# Fitting a helical minibinder to an acidic face of flavodoxin

An acidic protein surface poses a chemical problem. Its carboxylates are well solvated, so a binder that covers them must replace the displaced water with suitable partners while also fitting the uncharged groups in between. The target here, a flavodoxin from Candidatus Hydrogenedentes, presents such a surface, with aspartates and glutamates scattered among threonines, glutamines and exposed aromatic rings.

Target sequence: MGSVSIIYGSTTGNTEEVAELVARELNGSVQVIKDIAKASAADFSAAEILLLGTSTWDDGQLQQDWEYFFPQLDTIDLTGKKVALFGLGNAQGFSGQFVDALGKLYHKIAERGATICGFWPTDGYTYKSSGAVLNGHFCGLALDQENDRQKTPQRVKAWVAQIRQEMNF

Starting binder, 80 residues: MSELEEFRKRLEFYWENYRTERSMTRQLLYLEYEYERYKDEDPEIAELIKEYIKKLLKLMKKNGIDVEESKKEFKKYFNI

The predicted pose of the binder on its target:
């Protein structure tokens, strides 16, 4: 069983709360939970499995601590790593950019050579457009703590079960 | 690098890069949130945050931004 780390970017606490929920659903399988604001390149290279989380801000912008970190990612090789992503959005407030930051994080991580798992159905979501949808699926777990908070526990539970299987941990 | 020095570098990055009314409003709310987290745990970081809040409010006023109205509009989309 490979080491599992959760690394998240959180501006006002919602993504941190979700990261903690994901860790609880993993029932002790997580070795590290860390805010990207306090992370280094070593935190990415140390884990075999990375669960990465971000919120979406403004008009589809990446969470600001991830933006600060992104140049460092350009120097990190994630070949051989398995990565799954989760992202928070606001389908009513930002219906045209729903979880766009999830898509931005996906493309950056894919550029670094990671095997990305945890693609998630768009069924049950209402939005106009999203930069996180690839071939009809979200490129990670999409969550909406503003409009759909009550669905988050079940979505996280199901997603964790899915990625345990896909990533073999 | 010390935790204070790393925090300063992040705050300077946000200061330099987030200059629209919406992003400055987000920064103000972020800084107020972080101040509450640090004010009793790390007075040096808390003072640094207050320094950036003061600079940001001055810039927002200079740009003609009604701070309370901008916060109100921002909060329509986020539960903050």

None of these binders has been made or assayed, and every structure and binding effect is a computed prediction.

In the starting model, the binder's helix 1 lies along the target helix bearing Gln64, Asp65, Glu67 and Tyr68. Binder helix 2 reaches across to target Trp57, Asp58, Thr11 and Thr12, while helix 4 and the tail lie near target Trp57 and Phe94. Each step mutates the best design so far, called the reference, and is compared with it. Mutations always refer to the binder.

## Helix 1 and the following loop

Step 1 makes Glu3Phe, and predicted binding is about the same. The glutamate, near the start of helix 1, has no stable contact, whereas the phenylalanine rests against target Lys38. Elsewhere, binder Tyr30 gains a hydrogen bond to target Asp65, and binder Phe13 loses touch with target Glu67. A ring can lie along a lysine's methylene chain, but this peripheral contact apparently adds little. The starting design remains the reference.

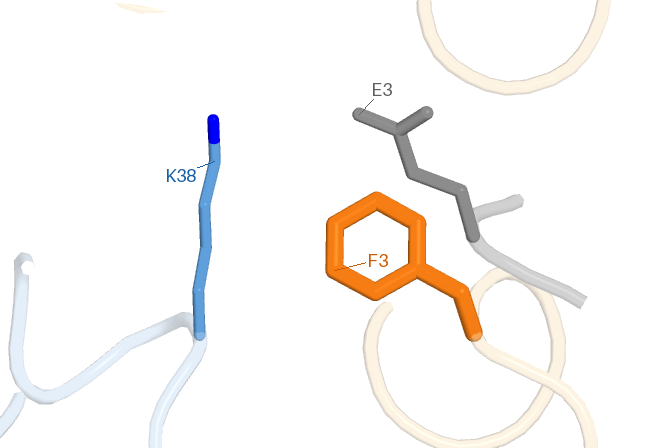
Glu3Phe beside target Lys38, with the old side chain in gray, the new one in orange and target residues in blue. In every panel, a dashed line is a polar contact in that particular model; the text follows the consensus of the predictions, so the two can differ.

Step 2 combines Arg10Lys, Phe13His, Tyr18Asn and Gln27His, which together are expected to reduce affinity. In the reference, Arg10 forms a salt bridge with target Asp65 and touches Ala37 and Tyr68, while Phe13 lies against target Glu67 and Tyr68. Tyr18, in the loop, hydrogen-bonds to target Glu67, and Gln27, in helix 2, to target Gln64. The mutant cannot be placed reliably on the target. Shorter or more polar replacements may disturb several of these contacts at once, but no single mutation can be blamed, and the set is discarded.

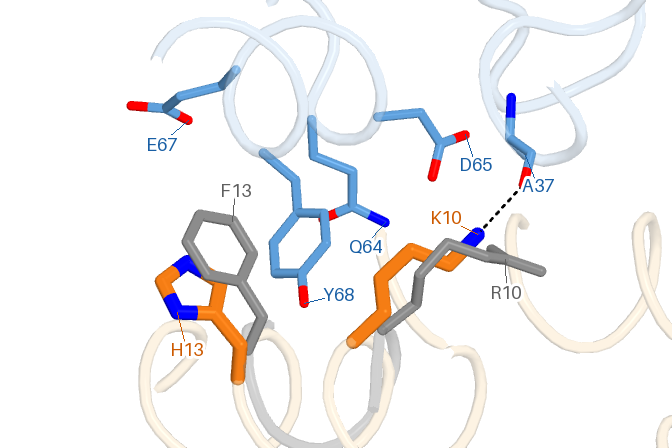
Arg10Lys and Phe13His, with target Ala37, Gln64, Asp65, Glu67 and Tyr68.

In step 3, Tyr14Phe leaves predicted affinity essentially unchanged. Removing the hydroxyl from this helix 1 residue costs a hydrogen bond to target Asp65, but the ring stays against Gln64 and now meets Tyr68. Binder Tyr30 also picks up a hydrogen bond to Asp65, which may compensate. The reference keeps Tyr14.

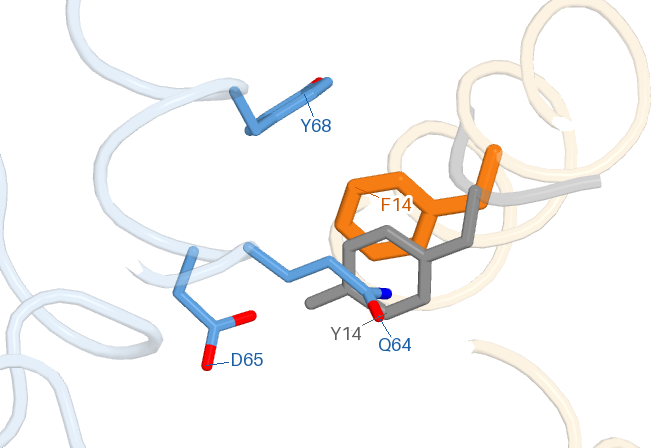
Tyr14Phe among target Gln64, Asp65 and Tyr68.

## Helix 3 and the contact face of helix 2

Step 4 introduces Lys61Glu, and predicted binding is stronger. Neither side chain at this helix 3 position makes a lasting contact with the target. Elsewhere, binder Tyr14 gains a hydrogen bond to the backbone of target Gln64 and a contact with Tyr68, while contacts with target Glu67 and Phe94 are lost. An indirect effect on the binder's fold is possible, but the contacts do not explain the gain. This design becomes the reference.

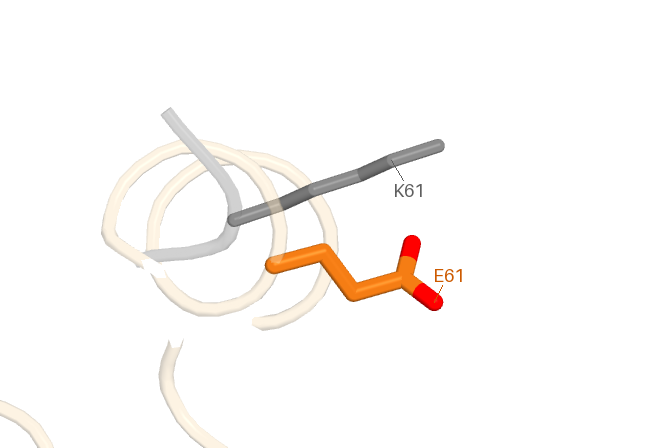
Lys61Glu, with no target residue near enough to be drawn.

Step 5 brings together Tyr18Arg, Arg26Tyr, Tyr33Ser and Arg37Glu, and predicted binding is much weaker. The binder shifts on the target. Arg18 forms a salt bridge with target Glu67, and Glu37 pairs with target Lys38 in place of the old arginine's bridge to Asp35. Tyr26, however, lacks the salt bridge to target Asp58 and the hydrogen bond to Gln64 that Arg26 supplies. Ser33 gives up the tyrosine's contact with the target loop from Ser10 to Gly13 and its hydrogen bond to Glu16. The new ion pairs apparently cannot offset such losses, and the reference stands.

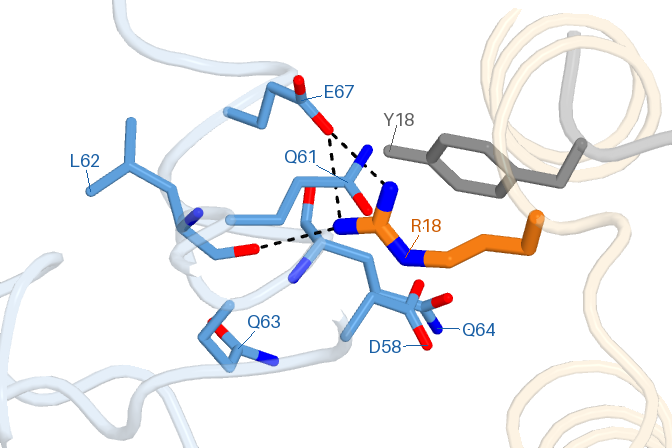
Tyr18Arg near target Gln61, Leu62, Gln64 and Glu67.

The mutations of step 6, Glu6Gln, Arg22Ala, Arg26Leu and Tyr33His, are expected to reduce affinity sharply. Position 6 in helix 1 loses only a glancing contact with target Tyr68. In helix 2, Ala22 cannot form the arginine's salt bridge to target Asp59, and Leu26 touches target Thr11 and Trp57 but offers no polar group to Asp58 or Gln64. His33 retains only target Thr12 from the tyrosine's broad footprint. Lost charge pairing and poorer loop coverage could both contribute. None of these mutations is kept.

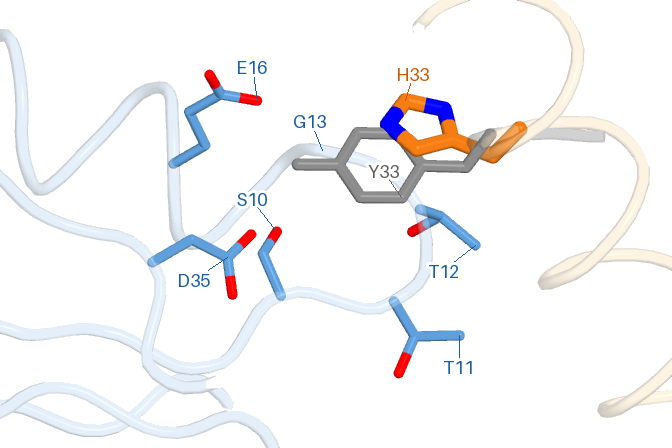
Tyr33His beside the target loop from Ser10 to Gly13, with Glu16 and Asp35.

With Tyr30Asn in step 7, predicted binding is weaker. Tyr30, in the middle of helix 2, lies against target Thr11, Gln64 and Asp65 and hydrogen-bonds to the aspartate. Asparagine finds hydrogen bonds to the Thr11 backbone and to Gln64, but no longer reaches Asp65, which now has the like charge of binder Glu34 nearby. Binder Arg10 and Tyr14 also lose their hydrogen bonds to the target backbone. The small amide seems a poor substitute for the ring's bulk and reach, so Tyr30 stays.

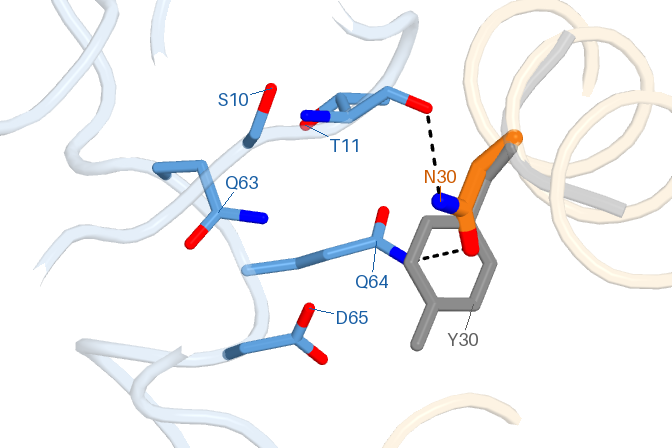
Tyr30Asn between target Thr11, Gln64 and Asp65.

## The aromatic positions and their neighbours

Step 8, Phe13Asn, is expected to reduce affinity greatly. The phenylalanine in helix 1 rests against target Tyr68, and with asparagine the model finds no dependable binding arrangement. Asparagine offers little nonpolar surface and is also a poor helix former, so both the contact and the helix presenting it may suffer. The reference is unchanged.

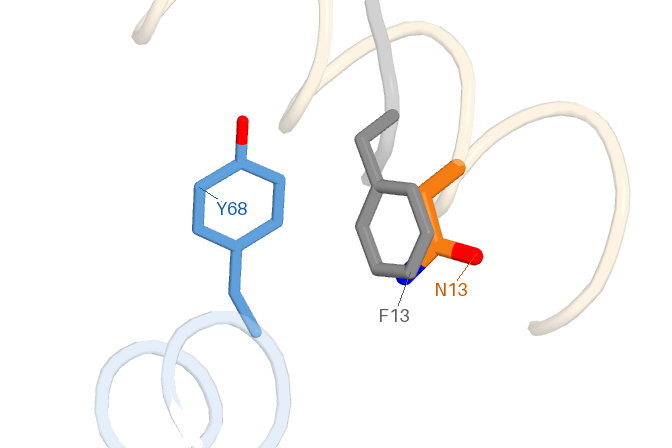
Phe13Asn next to target Tyr68.

Step 9 makes Glu6Gln, Arg22Glu, Arg26Met and Tyr30Leu, and predicted binding is far weaker. The position of the binder becomes too uncertain for new contacts to be assigned. Glu6 only grazes the target, but Arg22, Arg26 and Tyr30 are the reference's partners for target Asp59, Asp58 and Asp65, respectively. An acid and two nonpolar side chains would plausibly leave these carboxylates unsatisfied, although their separate effects are unknown. The set is dropped.

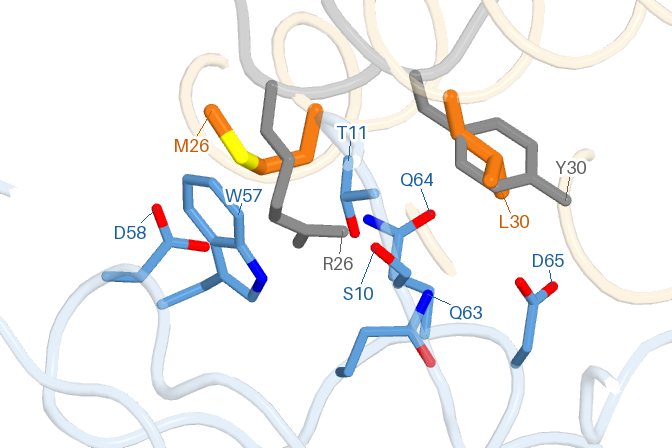
Arg26Met and Tyr30Leu, with target Thr11, Trp57, Asp58, Gln64 and Asp65.

Phe13Tyr, in step 10, is expected to enhance affinity. Both rings lie against target Tyr68, and the added hydroxyl makes no identified hydrogen bond, so the contacts leave the improvement unexplained. Taken with step 8, the result suggests that this position benefits from a large aromatic ring and accommodates a polar tip. Tyr13 joins Glu61 in the new reference.

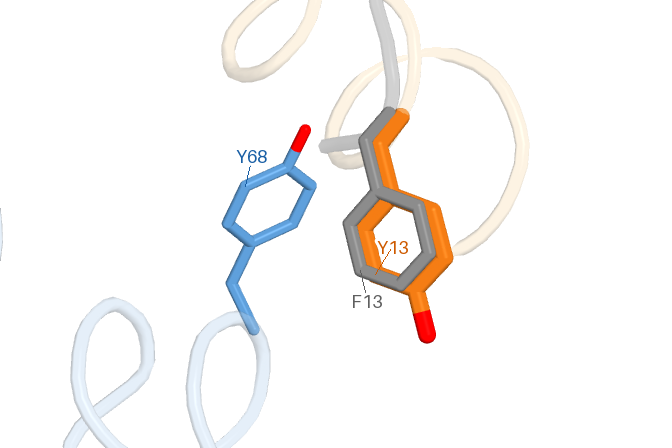
Phe13Tyr next to target Tyr68.

Step 11 tries Arg22Lys, with no appreciable change in predicted binding. At the start of helix 2, lysine preserves the salt bridge to target Asp59 while giving up the arginine's contact with Asp58. Positive charge seems to matter more here than the shape of the group carrying it. The reference retains Arg22.

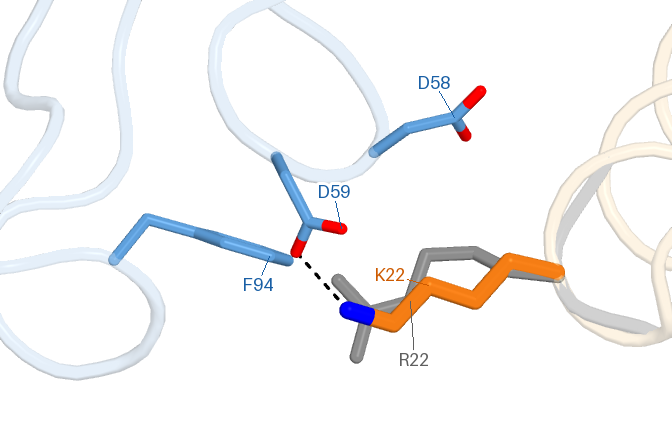
Arg22Lys near target Asp58, Asp59 and Phe94.

Step 12 repeats Tyr30Asn, now with Tyr13 present, and predicted binding is much weaker. In the reference, Tyr30 still spans target Thr11, Gln64 and Asp65, while the mutant yields no reliable model of the complex. The penalty is larger than in step 7, for reasons the contacts do not reveal, but both comparisons favor keeping tyrosine.

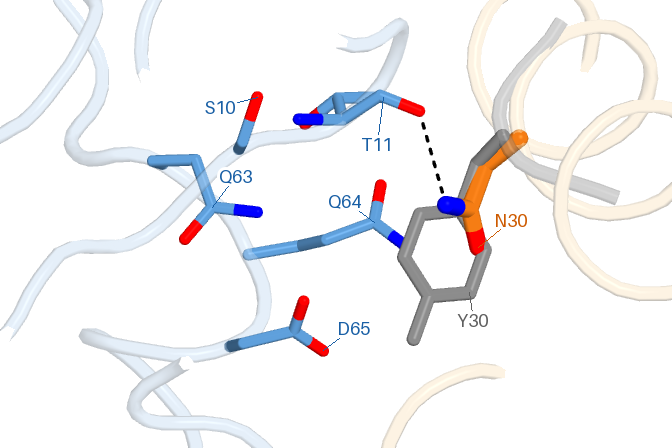
Tyr30Asn with target Ser10, Thr11, Gln63, Gln64 and Asp65.

## Polar side chains of helices 2 and 4

In step 13, Arg26Tyr alone is expected to reduce affinity severely. Tyrosine lies against target Trp57 and Asp58, as arginine does, but loses the salt bridge to Asp58 and the hydrogen bond to Gln64. Occupying the space is apparently insufficient without the charged, hydrogen-bonding guanidinium group. This reading also fits the tyrosine, leucine and methionine variants of steps 5, 6 and 9. Arg26 is retained.

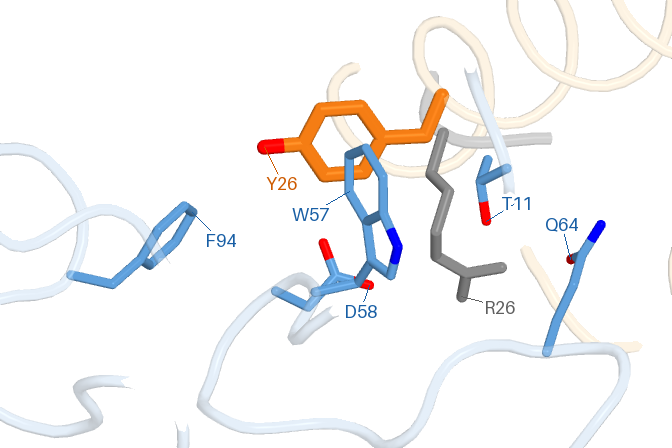
Arg26Tyr among target Thr11, Trp57, Asp58 and Gln64.

Predicted affinity holds roughly steady when step 14 makes Gln27Asn. The shorter amide still hydrogen-bonds to target Gln64, and nearby binder Leu29 comes into contact with target Trp57. Either amide seems able to serve, and the reference keeps glutamine.

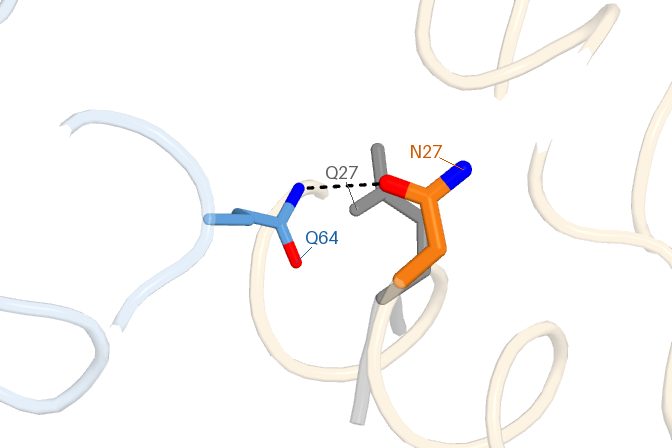
Gln27Asn beside target Gln64.

Step 15 combines Arg22Lys, Glu34Gln, Tyr35Phe and Arg37Lys, all in helix 2, and predicted binding is stronger. Lys22 maintains the salt bridge to target Asp59. Gln34 removes a negative charge close to target Asp35, and Lys37 keeps the bridge to that aspartate without the arginine's close approach to target Lys38. Binder position 35 has no persistent contact with either ring. Elsewhere, binder Glu3 pairs with target Lys38, and binder Tyr18 loses its hydrogen bond to target Glu67.

Relief of like-charge repulsion is a plausible explanation. Arg22Lys alone makes little predicted difference, and the other mutations are not isolated, so the credit belongs to the set. All four enter the reference.

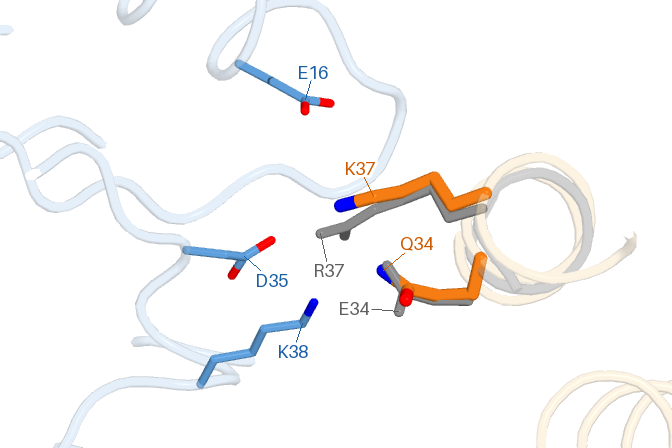
Arg37Lys and Glu34Gln near target Glu16, Asp35 and Lys38.

Step 16 makes Lys72Glu, and predicted binding is about the same. Neither residue at this helix 4 position engages the target steadily. Unlike the same substitution in step 4, this charge reversal brings no computed gain, and it is not adopted.

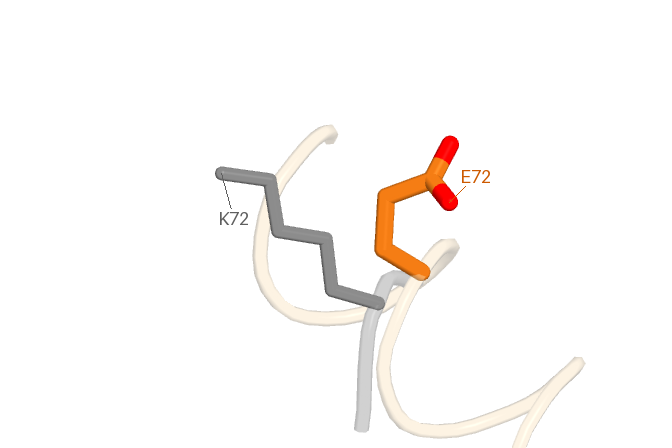
Lys72Glu, with no target residue within drawing range.

## What this target wants from a binder

The best design is the reference from step 15, carrying Phe13Tyr, Arg22Lys, Glu34Gln, Tyr35Phe, Arg37Lys and Lys61Glu. Its interface is modelled with confidence, and its predicted binding is far stronger than that of the starting design.

Final binder: MSELEEFRKRLEYYWENYRTEKSMTRQLLYLEYQFEKYKDEDPEIAELIKEYIKKLLKLMEKNGIDVEESKKEFKKYFNI

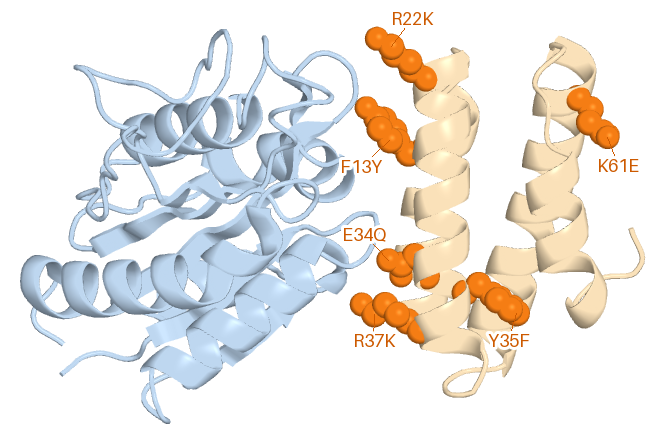
The final complex, with the target in pale blue, the binder in pale orange and side chains that differ from the start as orange spheres.

The predictions favor positive charges placed opposite the target's aspartates. The clearest case is binder Arg26, which lies against target Trp57 while engaging Asp58 and Gln64. Either arginine or lysine suits binder position 22, opposite target Asp59. Binder Arg10 and Lys37 pair with target Asp65 and Asp35, though neither position is varied alone.

They also favor large aromatic side chains: tyrosine at binder position 13 against target Tyr68, and at position 30 across target Thr11, Gln64 and Asp65. Binder Tyr33 covers the target loop from Ser10 to Gly13 and reaches Glu16, although the evidence for it comes only from combined mutations. Binder position 14 accepts tyrosine or phenylalanine, and position 27 accepts either amide as a partner for target Gln64.

The predictions argue against small polar replacements for the rings at binder positions 13 and 30, and against uncharged side chains at position 26. More tentatively, they favor keeping like charges away from target Asp35 and Lys38.